# Design review: an antibody Fv against a DUF370 domain-containing protein

The target was a DUF370 domain-containing protein from Eubacteriales.

Target sequence: MILHIGAREMVFLKDIVAIIRYEGLSQSKDGKSYLGELKAQNHLVDISGGRPSSLVVLKDGRCYLSAISAPTLLHRYEEGGLLDGDEQL

Starting Fv, with VH and VL each numbered sequentially: VH: QVQLVQSGAEVKKPGASVKLSCKASGFTFTNYYLSWVRQAPGQGLEWMGEIDLESGSTNYAQKFQGRVTITADTSTSTAYMELSSLRSEDTAVYYCARQDIPAVKSENYFILRSGYSWGQGTLVTVSS VL: DIQMTQSPSSLSASVGDKVTITCHASQGIIIILAWYQQKPGKAPKPLIYAASNLQSGVPSRFSGGGSGADYTLTISSLQPEDFATYYCQQGLRLPLTFGQGTKVEIK

Every structure and outcome here reflects a computed prediction of the interface, not a laboratory measurement.

## Step 1: VH N31K/R113K

VH N31K/R113K was predicted to improve binding and became the working design. In CDR-H1, VH Lys31 stayed against target Leu82 and added a hydrogen bond to the Gly81 backbone. In CDR-H3, VH Lys113 kept the arginine's backbone pairing with target Val17 and its bond to the Lys14 backbone, and also reached the Ile16 backbone. Lysine's flexible, charged tip suits exposed carbonyls, so either mutation could have helped.

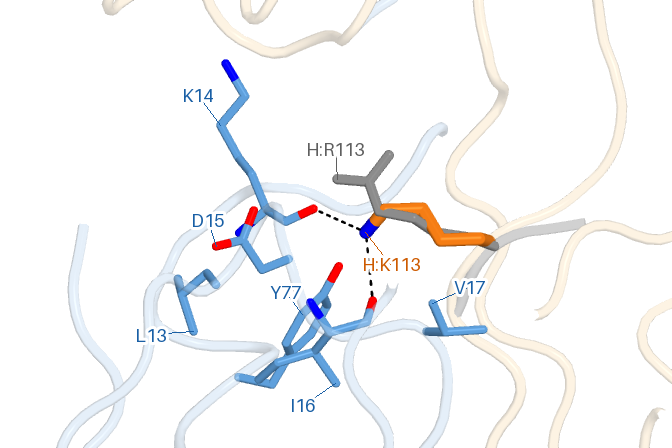
VH R113K near target Lys14, Ile16 and Val17, with the old side chain gray, the new one orange and target residues blue. The close-ups each come from a single predicted structure, whose polar contacts are dashed; a bond that most other predictions lack is treated as absent in the text.

## Step 2: VH E50A/N108W/F110Y

VH E50A/N108W/F110Y brought a large predicted loss and was dropped. Alanine removed the salt bridge from VH Glu50, in CDR-H2, to target Lys59. In CDR-H3, VH Trp108 kept the backbone bond to target Arg21 but no longer rested against that residue, while VH Tyr110 kept the phenylalanine's contacts and hydrogen-bonded to Arg21. The bridge from VH Lys105 to target Glu78 also disappeared. Lost charge pairing was a plausible cause, though not an isolated one.

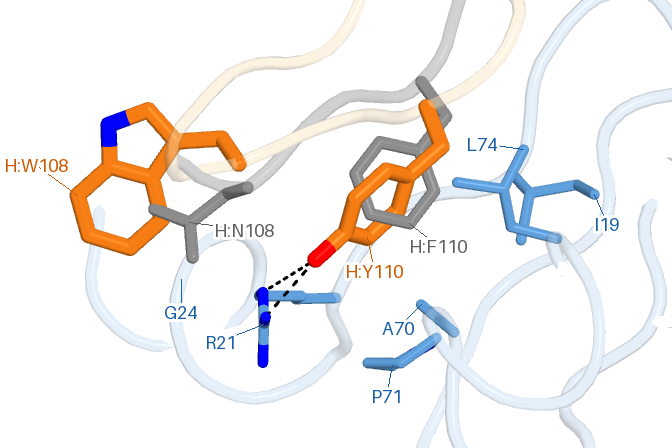
VH F110Y and N108W with target Ile19, Arg21, Gly24 and Leu74.

## Step 3: VH F27L/VL G28A

VH F27L/VL G28A made a poorer predicted binder and was not kept. VH Phe27 had only grazed target Glu87, and leucine made no lasting contact. VL Ala28, in CDR-L1, retained its backbone bond to target Glu37 and now touched Tyr34. Elsewhere, VH Lys113 lost its bond to the target Lys14 backbone. These small shifts did not clearly explain the result.

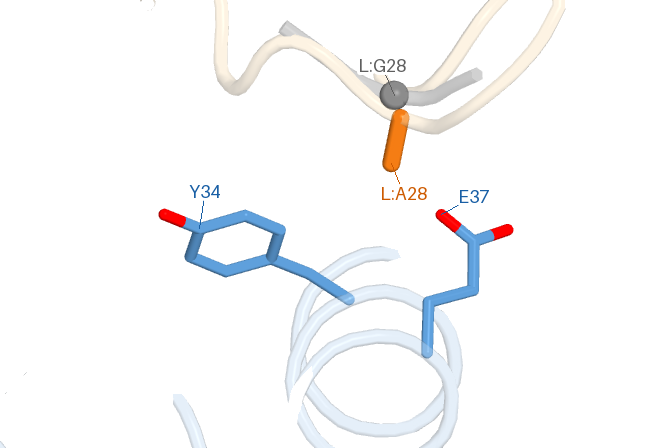
VL G28A beside target Tyr34 and Glu37.

## Step 4: VH L53V/F110G

VH L53V/F110G was predicted to impair binding, leaving the working design unchanged. Valine at VH 53 gave up only a marginal contact with target Lys14. VH Gly110 still paired with the target Ile19 backbone, but no ring remained to cover Ile19 and the helical residues Ala70, Pro71 and Leu74. Uncovering this nonpolar patch was the likelier cost.

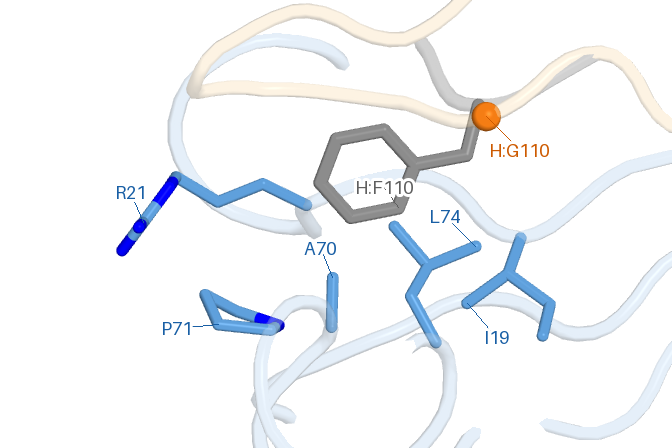
VH F110G facing target Ile19, Ala70, Pro71 and Leu74.

## Step 5: VH L53P/K105R/F110Y

VH L53P/K105R/F110Y was predicted to be harmless but offered no advantage, so it was not adopted. VH Pro53 lost the leucine's faint contact with target Lys14. VH Arg105, like lysine, lay against target Leu74 and bridged to Glu78, and VH Tyr110 again covered the nonpolar patch while bonding to Arg21. Tyrosine thus looked tolerable, pointing to the other mutations in step 2 as the trouble.

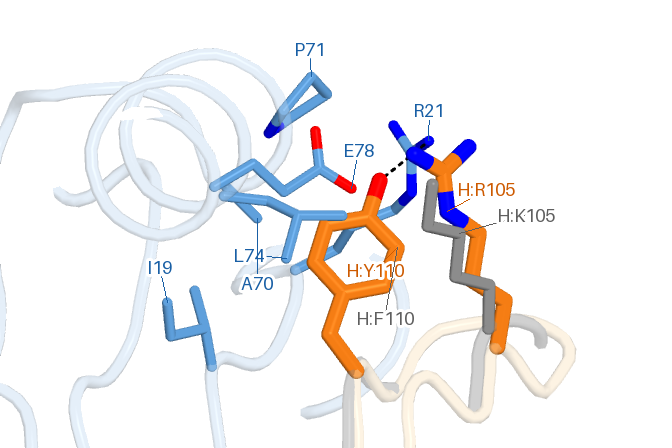
VH F110Y and K105R with target Ile19, Arg21, Leu74 and Glu78.

## Step 6: VH K31H/E50Y/N108I

VH K31H/E50Y/N108I gave a much poorer predicted binder and was discarded. VH His31 lost the bond to the target Gly81 backbone, VH Tyr50 could not replace the salt bridge to Lys59, and VH Ile108 kept its backbone bond to Arg21 without nestling against it. As in step 2, VH Glu50 and Asn108 were replaced together, so at least one probably mattered, but their roles could not be separated.

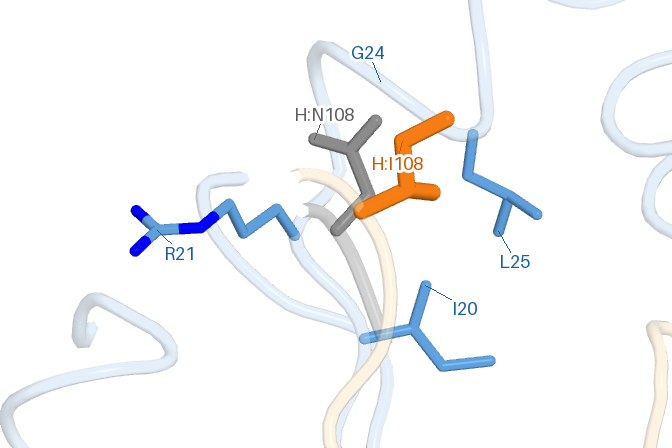
VH N108I near target Ile20, Arg21 and Gly24.

## Step 7: VH P102R/F110L/VL I30M

VH P102R/F110L/VL I30M produced a predicted loss and was set aside. VH Arg102 formed a new salt bridge to target Asp86, and VL Met30 kept the isoleucine's contact with Tyr34. VH Leu110, however, reached target Ile19 and Leu74 but not Ala70 or Pro71, suggesting that it covered less than a flat ring. VL Gly28 also lost its bond to target Glu37.

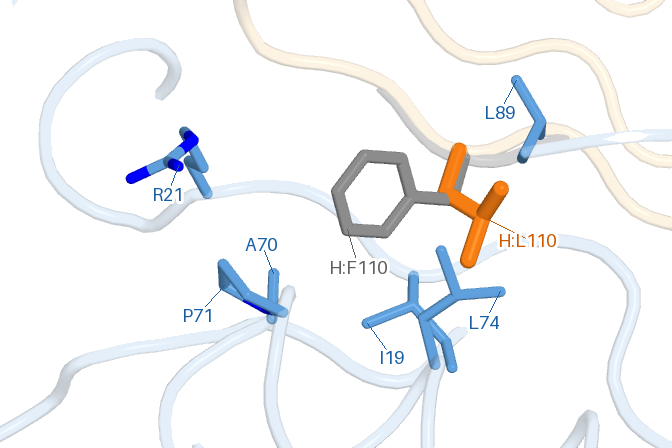
VH F110L with target Ile19, Ala70, Pro71 and Leu74.

## Step 8: VH F110I/I111N

VH F110I/I111N was predicted to be very harmful and was rejected. VH Ile110 touched target Ile19, Ala70 and Leu74 but missed Pro71. VH Asn111, like the isoleucine before it, only brushed target Val17 and Ala18. VL bonds to target Glu37 and Gln41 also vanished. The missing ring fitted earlier losses, but even glycine had cost less in step 4, so the polar asparagine or β-branching at VH 110 may have disturbed the loop.

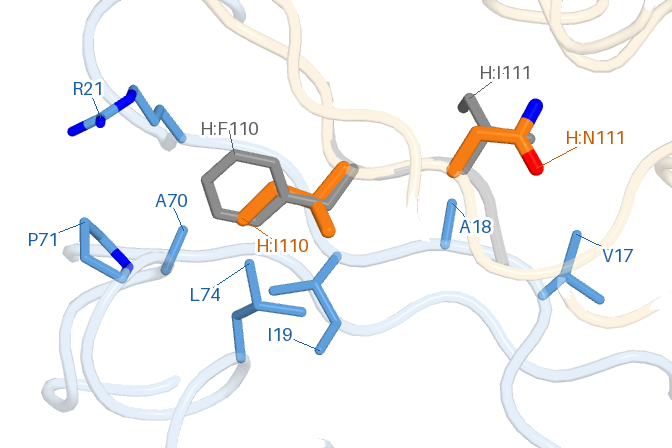
VH F110I and I111N along target Val17, Ala18 and Ile19, near Pro71 and Leu74.

## Step 9: VH K31D/K113R

With VH K31D/K113R, predicted binding weakened, and both lysines stayed. VH Asp31 still touched target Leu82 but could not donate a side-chain hydrogen bond to the Gly81 backbone. VH Arg113 exchanged the bond to the target Ile16 backbone for bonds to the Leu13 backbone and Tyr77. An acid near the target's acidic tail may have been unfavorable, but the two positions again changed together.

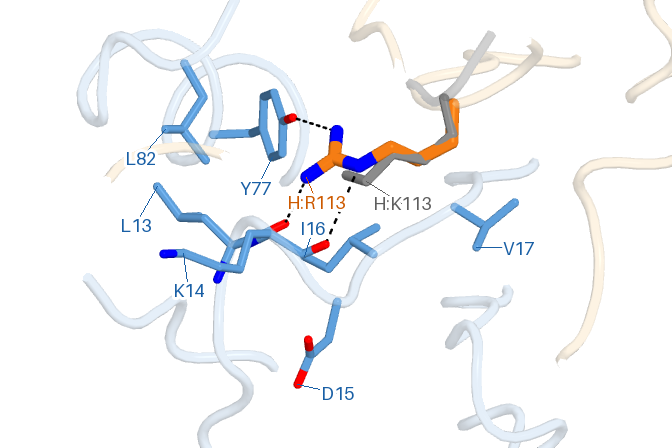
VH K113R among target Leu13, Lys14, Ile16, Val17 and Tyr77.

## Step 10: VH E54Y/VL R93Y

VH E54Y/VL R93Y was predicted to be harmful and was not carried forward. Both residues at VH 54 merely skimmed target Lys14. In CDR-L3, VL Tyr93 stayed against target Gly61 but lost the arginine's hydrogen bond to Gln41, and neighboring VL Leu94 lost its backbone pairing with Lys59. This polar edge may have been better served by a long, flexible donor than by a rigid ring.

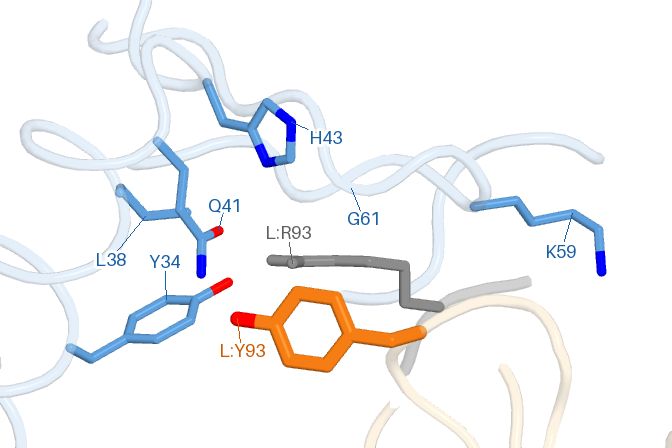
VL R93Y near target Gln41, His43, Lys59 and Gly61.

## Step 11: VH A103I/F110Y

VH A103I/F110Y delivered a predicted gain and became the working design. VH Ala103 had scarcely reached target Leu83, whereas isoleucine settled against Tyr77 and Glu78 on the helix. VH Tyr110 kept the phenylalanine's contacts, this time without the Arg21 bond. Since tyrosine had brought no net gain in step 5, the added nonpolar bulk at VH 103 was the likelier contributor.

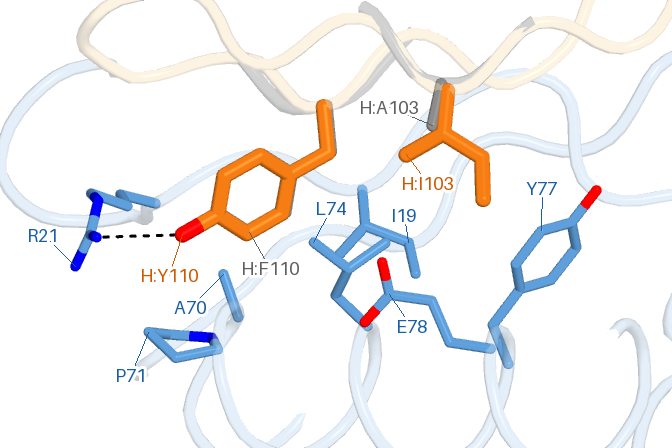
VH F110Y and A103I with target Ile19, Pro71, Leu74, Tyr77 and Glu78.

## Step 12: VH I103L/E107D

VH I103L/E107D left predicted binding about level and was not taken up. VH Leu103 shifted from target Tyr77 and Glu78 to Leu74 and Leu83, while either acid at VH 107 met Arg21 only lightly. VH Arg98 gained a salt bridge to target Asp84, but VH Lys105 lost contact with Leu74. Either aliphatic shape seemed acceptable at VH 103.

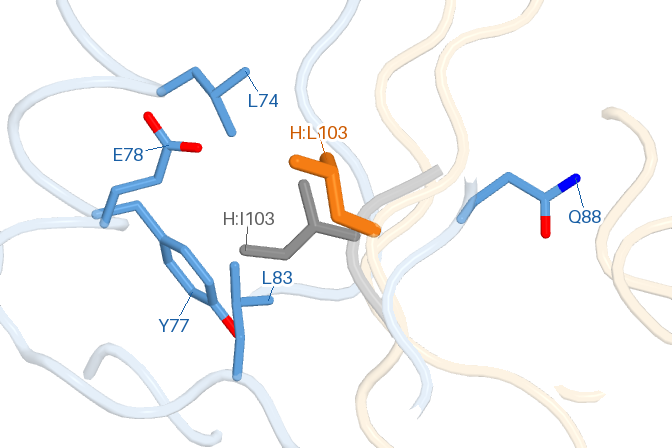
VH I103L near target Leu74, Tyr77, Glu78 and Leu83.

## Step 13: VL Q27S/G28D/L92E

VL Q27S/G28D/L92E was neutral for predicted binding, so the working design stood. All three original residues had only weak contacts at this stage. VL Ser27 remained marginal near target Glu37, VL Asp28 leaned on Tyr34, and VL Glu92 hydrogen-bonded to Tyr34. The cost of stripping water from these acids may have offset their new contacts.

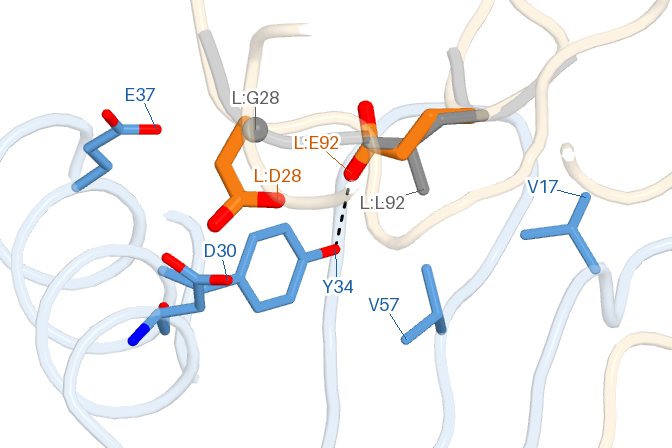
VL L92E and G28D around target Tyr34 and Glu37.

## Step 14: VH Y109I/VL I30V/G91Y

VH Y109I/VL I30V/G91Y yielded a better predicted binder, which became the working design. VH Tyr109 had rested on target Ile20, and isoleucine covered Ala18 as well. VL Val30 kept the Tyr34 contact, and VL Tyr91, like glycine, hardly met target Val17. VL Arg93 gained a bond to target His43, although VH Lys31 and Lys113 lost their bonds to the Gly81 and Val17 backbones, respectively. Isoleucine's preference for strands may have suited this pairing segment, but no mutation was isolated.

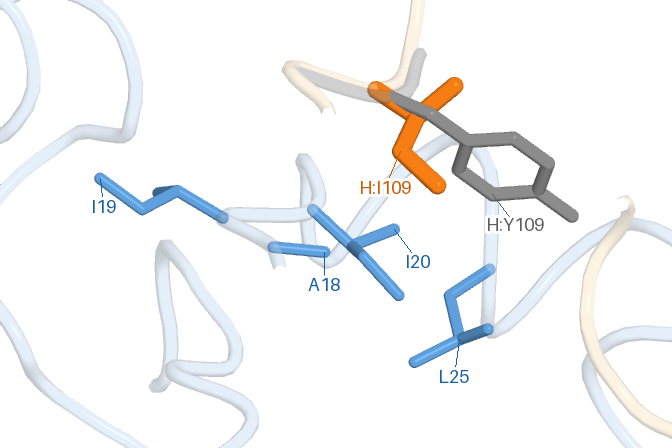
VH Y109I against target Ala18, Ile19 and Ile20.

## Step 15: VH I109L/L112Y

VH I109L/L112Y caused a large predicted loss and was abandoned. VH Leu109 left target Ala18 and Ile20 and only grazed Ile19. VH Leu112 had sat among target Ile16, Ile19 and Tyr77 while pairing with the Val17 backbone, but tyrosine lost all of this and touched only Ala18. The ring was probably too large for the site and displaced the loop, though VH Leu109 may have contributed.

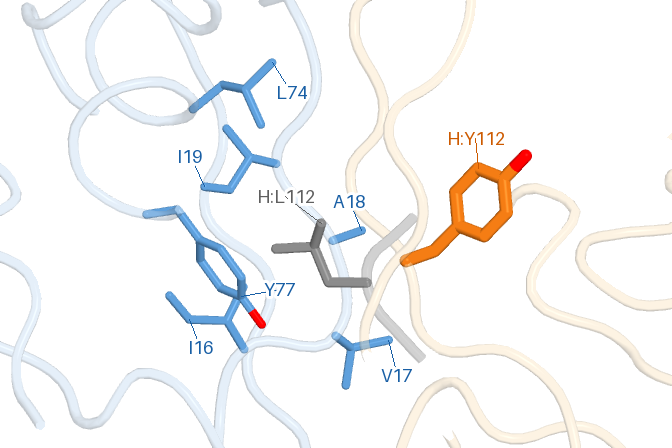
VH L112Y with target Ile16, Val17, Ala18, Ile19 and Tyr77.

## The final design

The best design came from step 14 and carried VH N31K/A103I/Y109I/F110Y/R113K and VL I30V/G91Y. It was a far better predicted binder than the start, with a confidently modelled interface.

Final sequence: VH: QVQLVQSGAEVKKPGASVKLSCKASGFTFTKYYLSWVRQAPGQGLEWMGEIDLESGSTNYAQKFQGRVTITADTSTSTAYMELSSLRSEDTAVYYCARQDIPIVKSENIYILKSGYSWGQGTLVTVSS VL: DIQMTQSPSSLSASVGDKVTITCHASQGIVIILAWYQQKPGKAPKPLIYAASNLQSGVPSRFSGGGSGADYTLTISSLQPEDFATYYCQQYLRLPLTFGQGTKVEIK

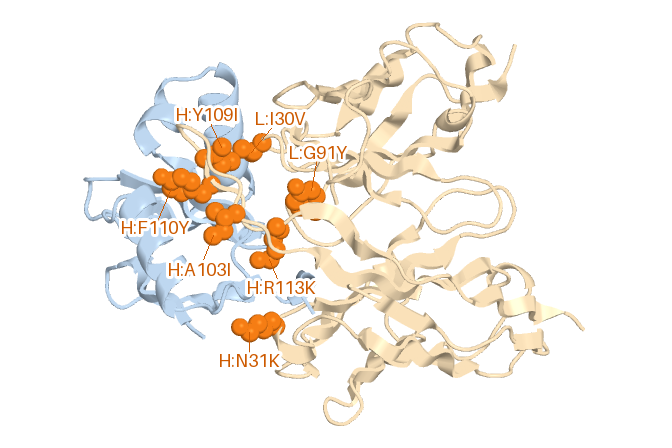
The whole final complex, with the target pale blue, the binder pale orange and side chains that differ from the start as orange spheres.

## What the target wants from a binder

The predictions favored a CDR-H3 running along the target strand, with VH 108, 110 and 112 pairing with the backbones of Arg21, Ile19 and Val17. Its preferred side chains were an aromatic ring at VH 110 over target Ala70, Pro71 and Leu74, leucine at VH 112, isoleucine at VH 109, and isoleucine or leucine at VH 103 against the helix.

Around this core, the favored designs kept VH Glu50 opposite target Lys59, VH Asp52 opposite Lys14, a basic residue at VH 105 opposite Glu78, and VL Arg93 beside Gln41 and His43. They also had asparagine at VH 108 and lysine at VH 31 and 113.

The predictions argued against nonaromatic residues at VH 110, tyrosine at VH 112, asparagine at VH 111, and replacing VH Glu50 and Asn108 together. Because every step combined mutations, these position-level preferences remained inferences.